Changing a nanobody against an Anaerococcus ATP-cone protein

The starting design is a nanobody whose three binding loops, CDR1 to CDR3, rest against an acidic helix and neighbouring loops of an ATP-cone domain-containing protein from Anaerococcus.

Target: MTKLSTEIKKYLDENKLSLDDIRSDLATLDVDLVGEMLEDKENTYVIKRSGSVEKFSKDKIERSIKNAAGDEKAAMNTSDLAIIVDDVLDTLDSDPRKVYKTSEIKNYIKDSLLKEGYSKVYDSFISYIKED

Starting nanobody: EVQLVESGGGLVQAGGSLRLFCAASGFTVGSYPMSWLRQAPGKRREWVALIGKFGRIRYADSVKDRFTISRDNAKNTVSLQMNSLKPEDTAIYFCARLRGYGSPRDEEYYDYWGQGTQVTVSS

Backbone model:
């Protein structure tokens, strides 16, 4: 069975490309490949750090923010959560893909929390996703 | 079988309004980003509007505040309401499906296209 790296090297040699020419493609290869394999499915998907693939869930985004905010003093109300969720969905639709990494989604949540001024939830969220 | 069929084109006076419809079959319109694009005589096709999978909407600067894209999931259609029409809006208008990745401005990332509907705006 031929290793993937051997096939990629053949591609580089045949097209007279260096490894530097494809570094950005390599950085997203797992997302791109899974997206191609799921192209005929109608759902949006998330690939976890473990490599497992799950259907995208807006509810999971909401739960993740709530879990990070968990302390009553740092808790976000329903309107606060909706603002952050809407920011994340806007980001996803601005770069539409079949598959996203969980790390990308977490970064979008992080960026929205910072932009909207939820500093304490932001700090808690950063600690929360590092434990993940 | 994926098909996209545009309708609603026609001749209209400058300042007037027109609504285009795109009927989709063979897929759920709400599961893909959907765009309107247009091609004026002698020009390259240009992106006009997008409605994303999650309902977020984008417009080209030239049509912002005059055009409204919308989606009816029950009828499996996408619409483009065009107001305050100008002669420079004259074009063949296409409905297209983005394959779930890539830029809406790059035609290689659309996997299905309608046949187009003519919009002509007279002065």
């Amino acid at each position: 069975m031929t290793k993937l790296s051997t096939e990629i090297k053949k591609y580089l040699d045949e097209n007279k490309l260096s490894l530097d020419d494809i570094r950005s493609d390599l950085a997203t290869l797992d997302v791109d490949l899974v997206g191609e394999m799921l192209e005929d499915k109608e759902n949006t998907y998330v690939i976890k750090r473990s490599g497992s693939v799950e259907k995208f869930s807006k509810d999971k985004i909401e739960r993740s923010i709530k879990n990070a905010a968990g302390d009553e003093k740092a808790a976000m109300n329903t309107s606060d959560l909706a603002i952050i969720v809407d920011d994340v969905l806007d980001t996803l639709d601005s770069d539409p893909r079949k598959v996203y990494k969980t790390s990308e989604i977490k970064n979008y949540i992080k960026d929205s929390l910072l932009k909207e001024g939820y500093s304490k939830v932001y700090d808690s969220f950063i600690s929360y996703i590092k434990e993940d | 079988e994926v098909q996209l069929v545009e309708s609603g084109g026609g001749l209209v006076q400058a300042g007037g309004s027109l609504r285009l419809f795109c009927a989709a079959s063979g897929f759920t319109v709400g599961s893909y980003p959907m765009s309107w694009l247009r091609q004026a005589p002698g020009k390259r096709r240009e992106w006009v509007a997008l409605i994303g999978k999650f309902g977020r909407i984008r417009y080209a600067d030239s049509v912002k505040d005059r055009f409204t894209i919308s989606r009816d999931n029950a009828k499996n259609t996408v619409s483009l309401q065009m107001n305050s029409l100008k002669p420079e809006d004259t074009a063949i208008y296409f409905c297209a499906r983005l394959r779930g990745y890539g830029s809406p401005r790059d035609e290689e990332y659309y996997d299905y296209w309608g046949q187009g509907t003519q919009v002509t705006v007279s002065s």

Numbering runs sequentially along each chain, and residues belong to the nanobody unless marked as the target's. CDR1 gathers around target E42, CDR2 around target D93 on the helix, and CDR3 lies by target E39 and P96 to K98. Nothing is measured in a lab: every structure and outcome is a computed prediction. Each step alters the template, meaning the best design so far.

1. Problem: Is the variant with K53->Y and F54->K expected to keep, gain or lose binding? Solution: It is likely to lose a great deal. In the template, K53 hydrogen-bonds to target T44, D93 and R97, while F54 nestles against target T44, F56, L89, L92 and D93. The variant cannot be placed reliably. A charge probably suits that largely hydrophobic patch poorly, though either change could be responsible.

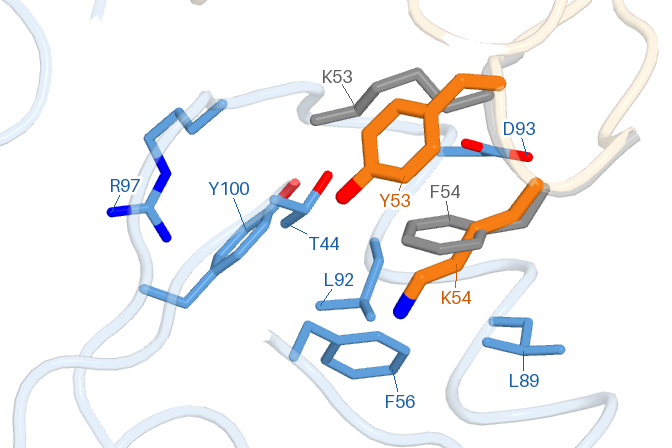
F54->K and K53->Y overlaid on the template's pose near target T44, F56, L89, L92 and D93, with old side chains gray, new ones orange and target residues blue. Only one of the repeated predictions is pictured each time, with dashes for its possible hydrogen bonds; some don't hold up in repeat predictions, and the text doesn't count them.

2. Problem: Does Y32->G enhance predicted affinity over the template? Solution: No, it is greatly diminished. Y32 in CDR1 leans on target E42, and with glycine no dependable pose emerges. The ring may support the loop's shape as well as that contact.

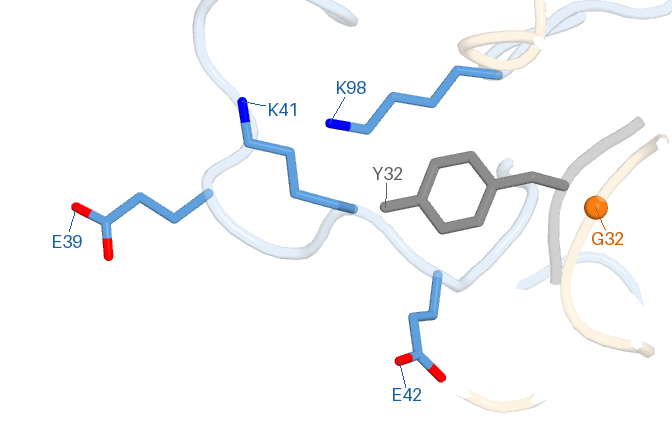
Y32->G beside target E39, K41, E42 and K98.

3. Problem: Predict the direction in which R58->K with L98->G shifts affinity. Solution: Downward; affinity likely drops. R58 only grazes target S94, and L98 target P96, so these contacts hardly explain the variant's uncertain placement. Glycine may loosen the base of CDR3.

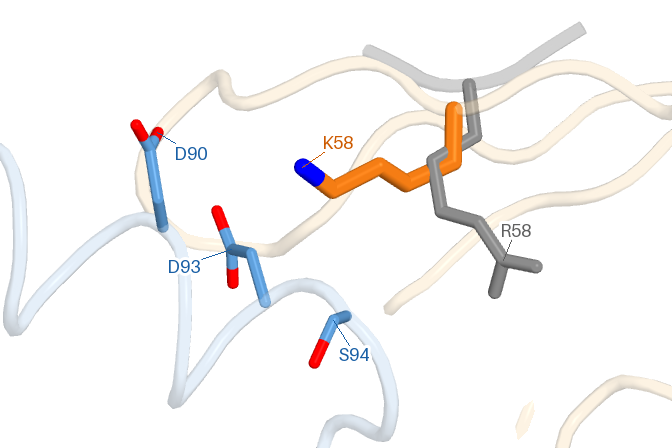
R58->K beside target D90, D93 and S94.

4. Problem: Does binding get worse or better with K53->N? Solution: Worse, most likely. The CDR2 lysine reaches target T44 and the backbone of target R97, whereas the variant has no clear pose. Asparagine may lack the length and positive charge that suit this spot beside target D93.

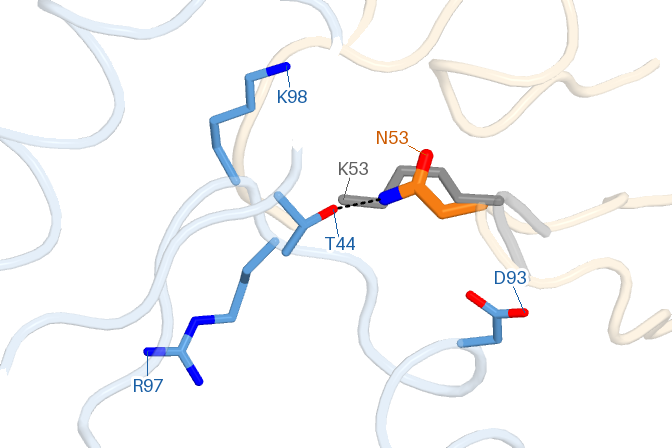
K53->N beside target T44, D93, R97 and K98.

5. Problem: Should we expect S31->D, G55->L and D106->S together to keep, gain or lose binding? Solution: A heavy loss is likely. S31 hydrogen-bonds to target E42 and the G55 backbone to target D93, while D106 has no lasting contact. The variant's placement is unresolved. Aspartate could repel the glutamate, and leucine could strain the CDR2 turn.

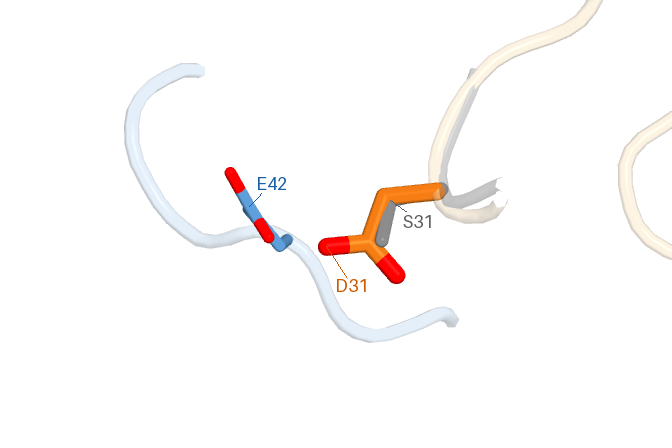
S31->D overlaid on the template's pose near target E42.

6. Problem: Do R56->K and Y101->M enhance predicted affinity? Solution: No, it is sharply diminished. R56 lies against target D90 and D93, while Y101 rests on target R97 and shares a backbone hydrogen bond with target P96. Without a trustworthy pose for the variant, neither change can be singled out.

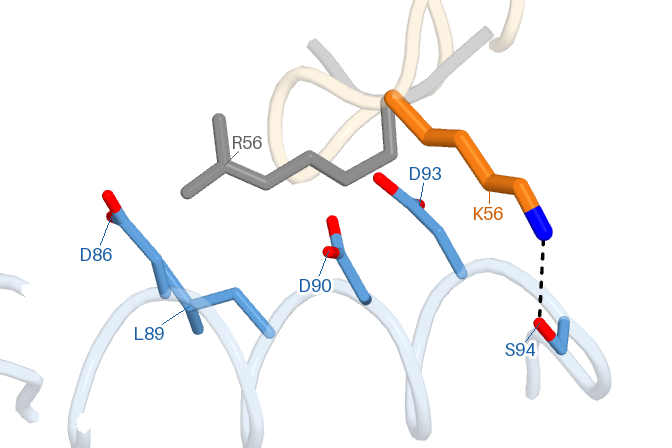
R56->K beside target D86, L89, D90, D93 and S94.

7. Problem: Predict which way R56->L shifts affinity. Solution: Upward; affinity likely rises, and this becomes the template. Leucine keeps the backbone hydrogen bond to target D93 and lies against target D93 and S94 instead of D90 and D93. P33 loses its contact with target P96. A compact nonpolar side chain may fit this helix face better, despite the surrounding acids.

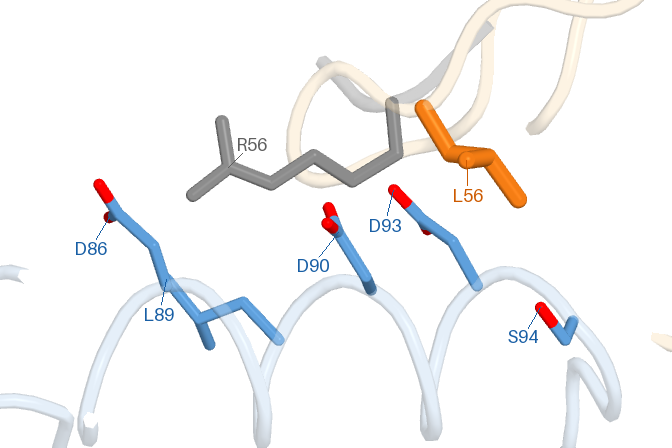
R56->L beside target D86, L89, D90, D93 and S94.

8. Problem: Is Y109->F expected to keep, gain or lose binding? Solution: It is likely to keep it. Neither CDR3 ring touches the target consistently, so the hydroxyl appears dispensable. P33 regains target P96, but the change is not carried forward.

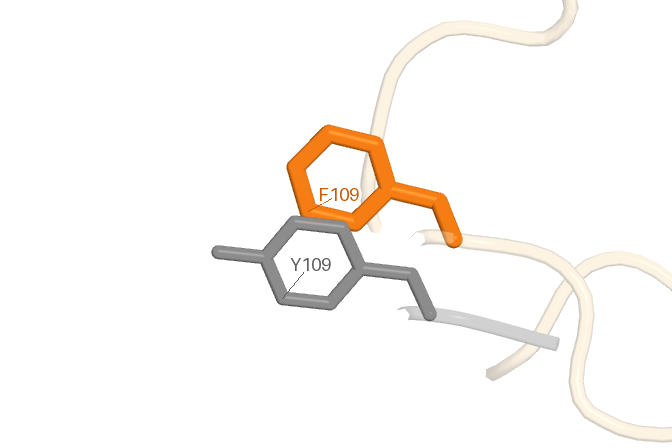
Y109->F, with no target residue near enough to draw.

9. Problem: Does combining L56->F, L98->F and R99->N enhance predicted affinity? Solution: No, it is much diminished. L56 sits against target D93 and S94, L98 brushes target P96, and R99 forms a salt bridge with target E39. No convincing pose remains. Asparagine cannot make that bridge, and the added rings may crowd their surroundings.

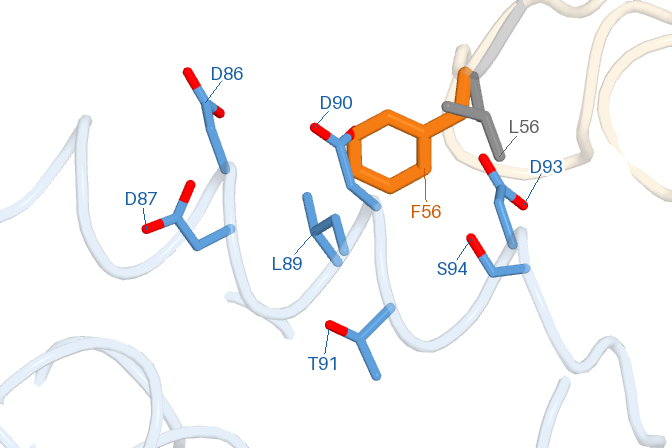
L56->F overlaid on the template's pose near target L89, D90, D93 and S94.

10. Problem: Predict how K53->F, R99->G and G100->L shift affinity. Solution: Downward; it likely drops steeply. The changes remove the K53 amine by target T44 and the R99 bridge to target E39, and add bulk where the G100 backbone bonds to target R97. The new contacts are uncertain, though a cost from losing lysine would agree with step 4.

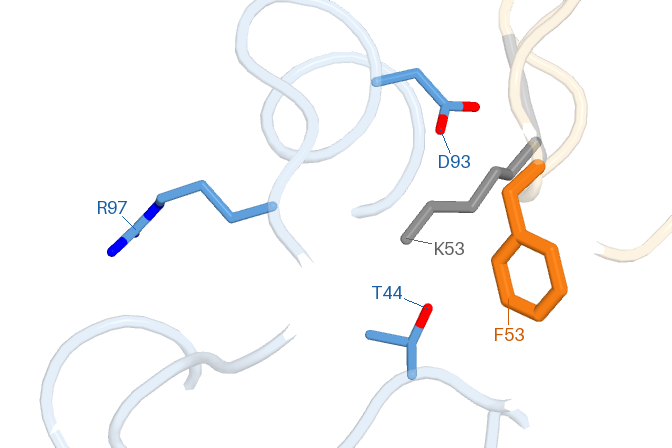
K53->F beside target T44, D93 and R97.

11. Problem: Can you tell whether binding gets worse or better with G102->E? Solution: Worse, most likely. G102 in CDR3 skims target P96, while glutamate finds no steady partner. F54 gains contact with target T44, but L56 loses target S94. An extra negative charge may be unwelcome near this acidic surface.

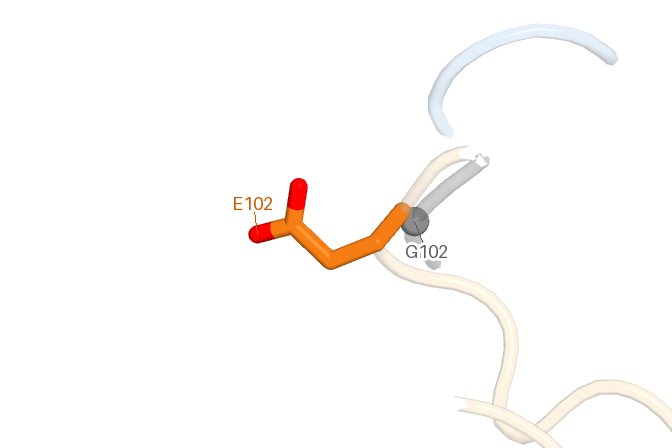
G102->E, with the old binder overlaid on the new pose and no target residue near enough to draw.

12. Problem: Does binding look set to hold, rise or fall with L56->V? Solution: It is likely to fall a long way. Leucine contacts target D93 and S94, whereas the valine variant has no reliable pose. Shorter and branched nearer the backbone, valine may lack the reach that leucine and the original arginine share.

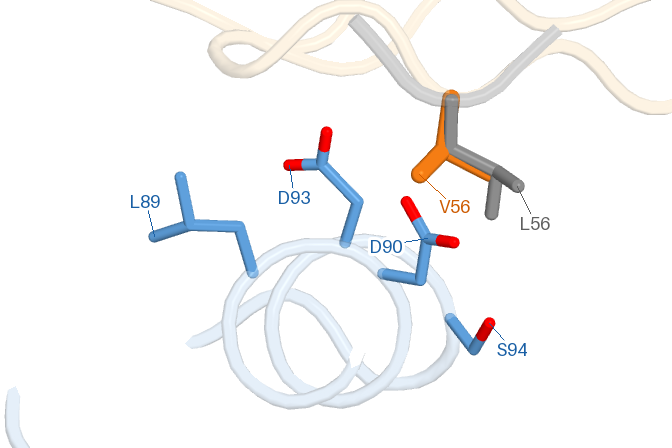
L56->V beside target L89, D90, D93 and S94.

13. Problem: Are K53->R, R99->G and Y101->S together expected to keep, gain or lose binding? Solution: A gain is likely, and all three enter the template. R53 gives up target T44 but keeps the bonds to target D93 and R97. It adds a salt bridge to target D93, hydrogen bonds to target Y100 and the target L92 backbone, and contact with target P96. G99 loses the bridge to target E39, while S101 hydrogen-bonds to target D95, replacing tyrosine's glancing contacts. The pose shifts, bringing P33 against target D93 and P96 and easing S31 and Y32 off target E42. Arginine's several hydrogen-bond donors plausibly help, but no change is isolated.

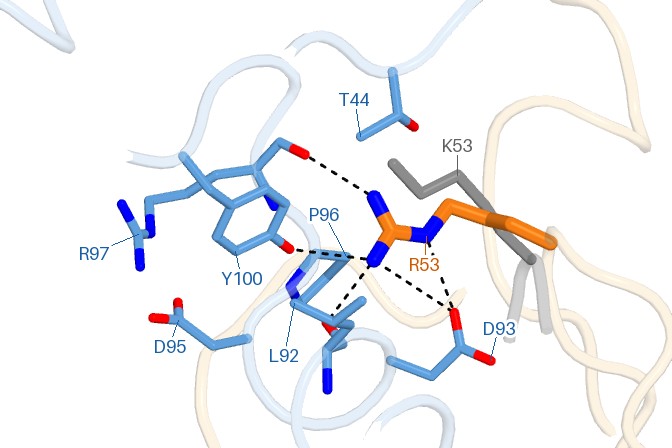
K53->R beside target T44, L92, D93, P96, R97 and Y100.

14. Problem: Do G100->Y and P104->Q enhance predicted affinity? Solution: No, it is diminished. Where glycine only skims the surface, tyrosine presses on target P96, R97 and K98. Q104 loses proline's faint touch on target S94. The pose moves, restoring some earlier contacts but parting P33 from target D93 and F54 from target T44. The ring may push the nanobody out of position.

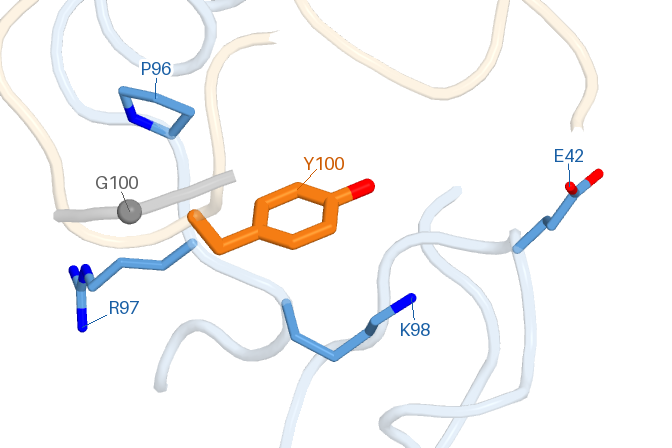
G100->Y near target E42, P96, R97 and K98, with the old binder overlaid on the new pose.

15. Problem: Predict the direction in which S31->R with Y109->F shifts affinity. Solution: Neither; affinity is likely unchanged, and the template stays. S31 hardly reaches target E42, whereas arginine rests on it and bridges to target E39. Repulsion from nearby target K98 may cancel the benefit. Position 109 still has no steady contact.

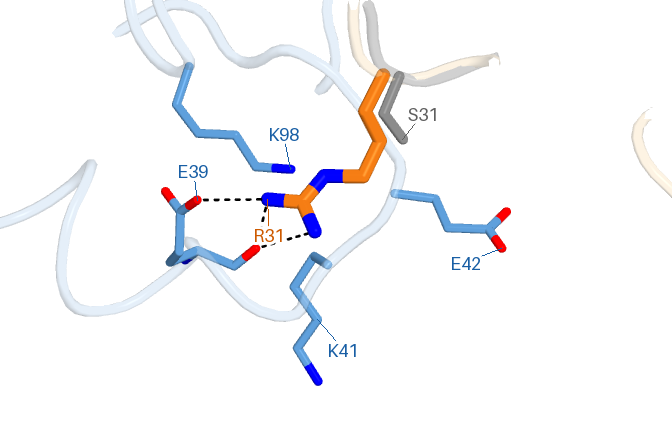
S31->R beside target E39, K41, E42 and K98.

16. Problem: Does binding get worse or better with F54->L and G100->R? Solution: Much worse, most likely. L54 retains target T44, F56 and L92 but misses target L89, and R100 finds no lasting partner. R53 loses its backbone-mediated bonds to target D93 and R97. Leucine may underfill the hydrophobic patch, although the new arginine could also be disruptive.

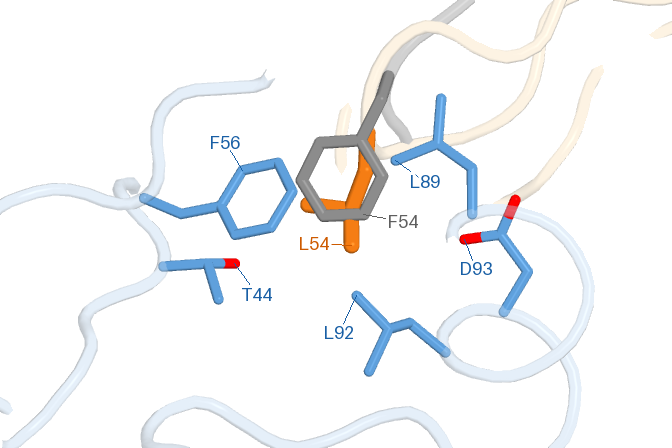
F54->L beside target T44, F56, L89, L92 and D93.

17. Problem: Is S31->R alone expected to keep, gain or lose binding? Solution: It is likely to keep it, and the template stays. Arginine again replaces a faint touch on target E42 with a salt bridge and hydrogen bond to target E39, close to the like charge of target K98. An added salt bridge need not bring a net gain.

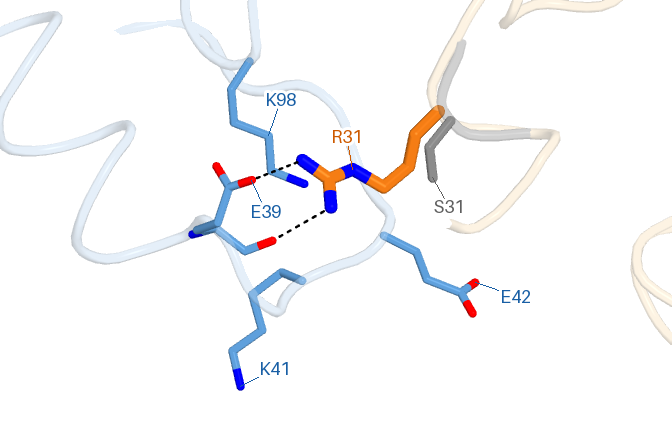
S31->R near target E39, K41, E42 and K98.

18. Problem: Do R58->K and P104->Q enhance predicted affinity? Solution: Yes, it is enhanced, and both are kept. K58 preserves arginine's salt bridge to target D90 and also lies against that residue. Where proline grazes target S94, Q104 hydrogen-bonds to target D90 and S94, suggesting a fuller grip on the helix. Their earlier setbacks may therefore stem from the accompanying changes or the different templates.

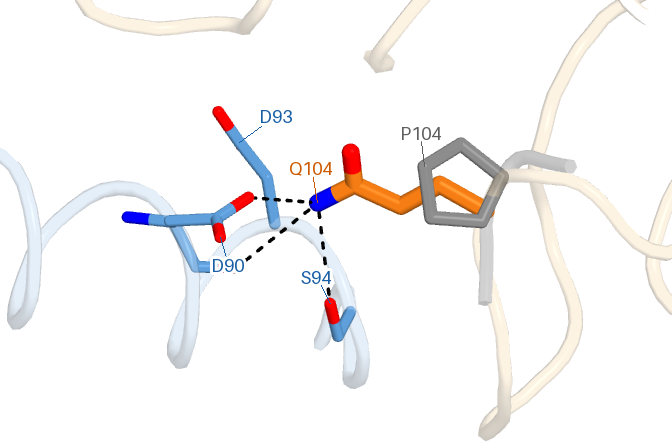
P104->Q beside target D90, D93 and S94.

The best design overall comes from step 18: EVQLVESGGGLVQAGGSLRLFCAASGFTVGSYPMSWLRQAPGKRREWVALIGRFGLIKYADSVKDRFTISRDNAKNTVSLQMNSLKPEDTAIYFCARLGGSGSQRDEEYYDYWGQGTQVTVSS

It carries K53->R, R56->L, R58->K, R99->G, Y101->S and P104->Q. It is predicted to bind far better than the start, with moderate confidence in the modelled interface.

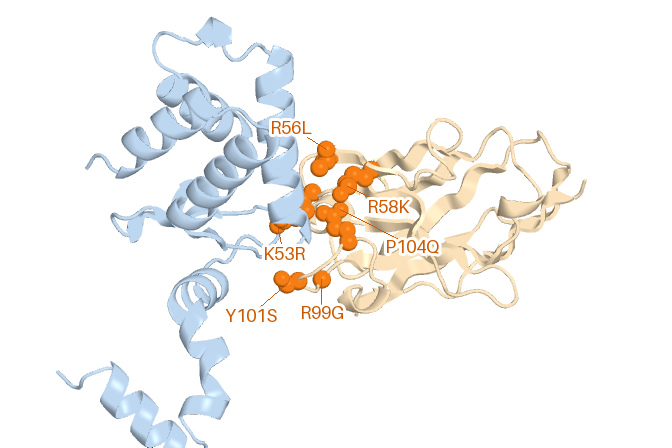
The final complex, with the target pale blue, the nanobody pale orange and side chains that differ from the start as orange spheres.

The predictions favor a binder that grips the target's acidic helix through CDR2. That means a long, positive hydrogen-bond donor at 53 for target D93, phenylalanine at 54 for the patch around target F56, L89 and L92, leucine at 56 along the helix, and a positive charge at 58 for target D90. In CDR3 they favor neutral polar side chains, S101 for target D95 and Q104 for target D90 and S94. Of the retained changes, only R56->L is tested alone.

The predictions argue against glycine at 32, asparagine at 53, valine at 56 and glutamate at 102. Bulk at 100 also fares poorly, though always alongside other changes, and salt bridges to target E39 appear optional.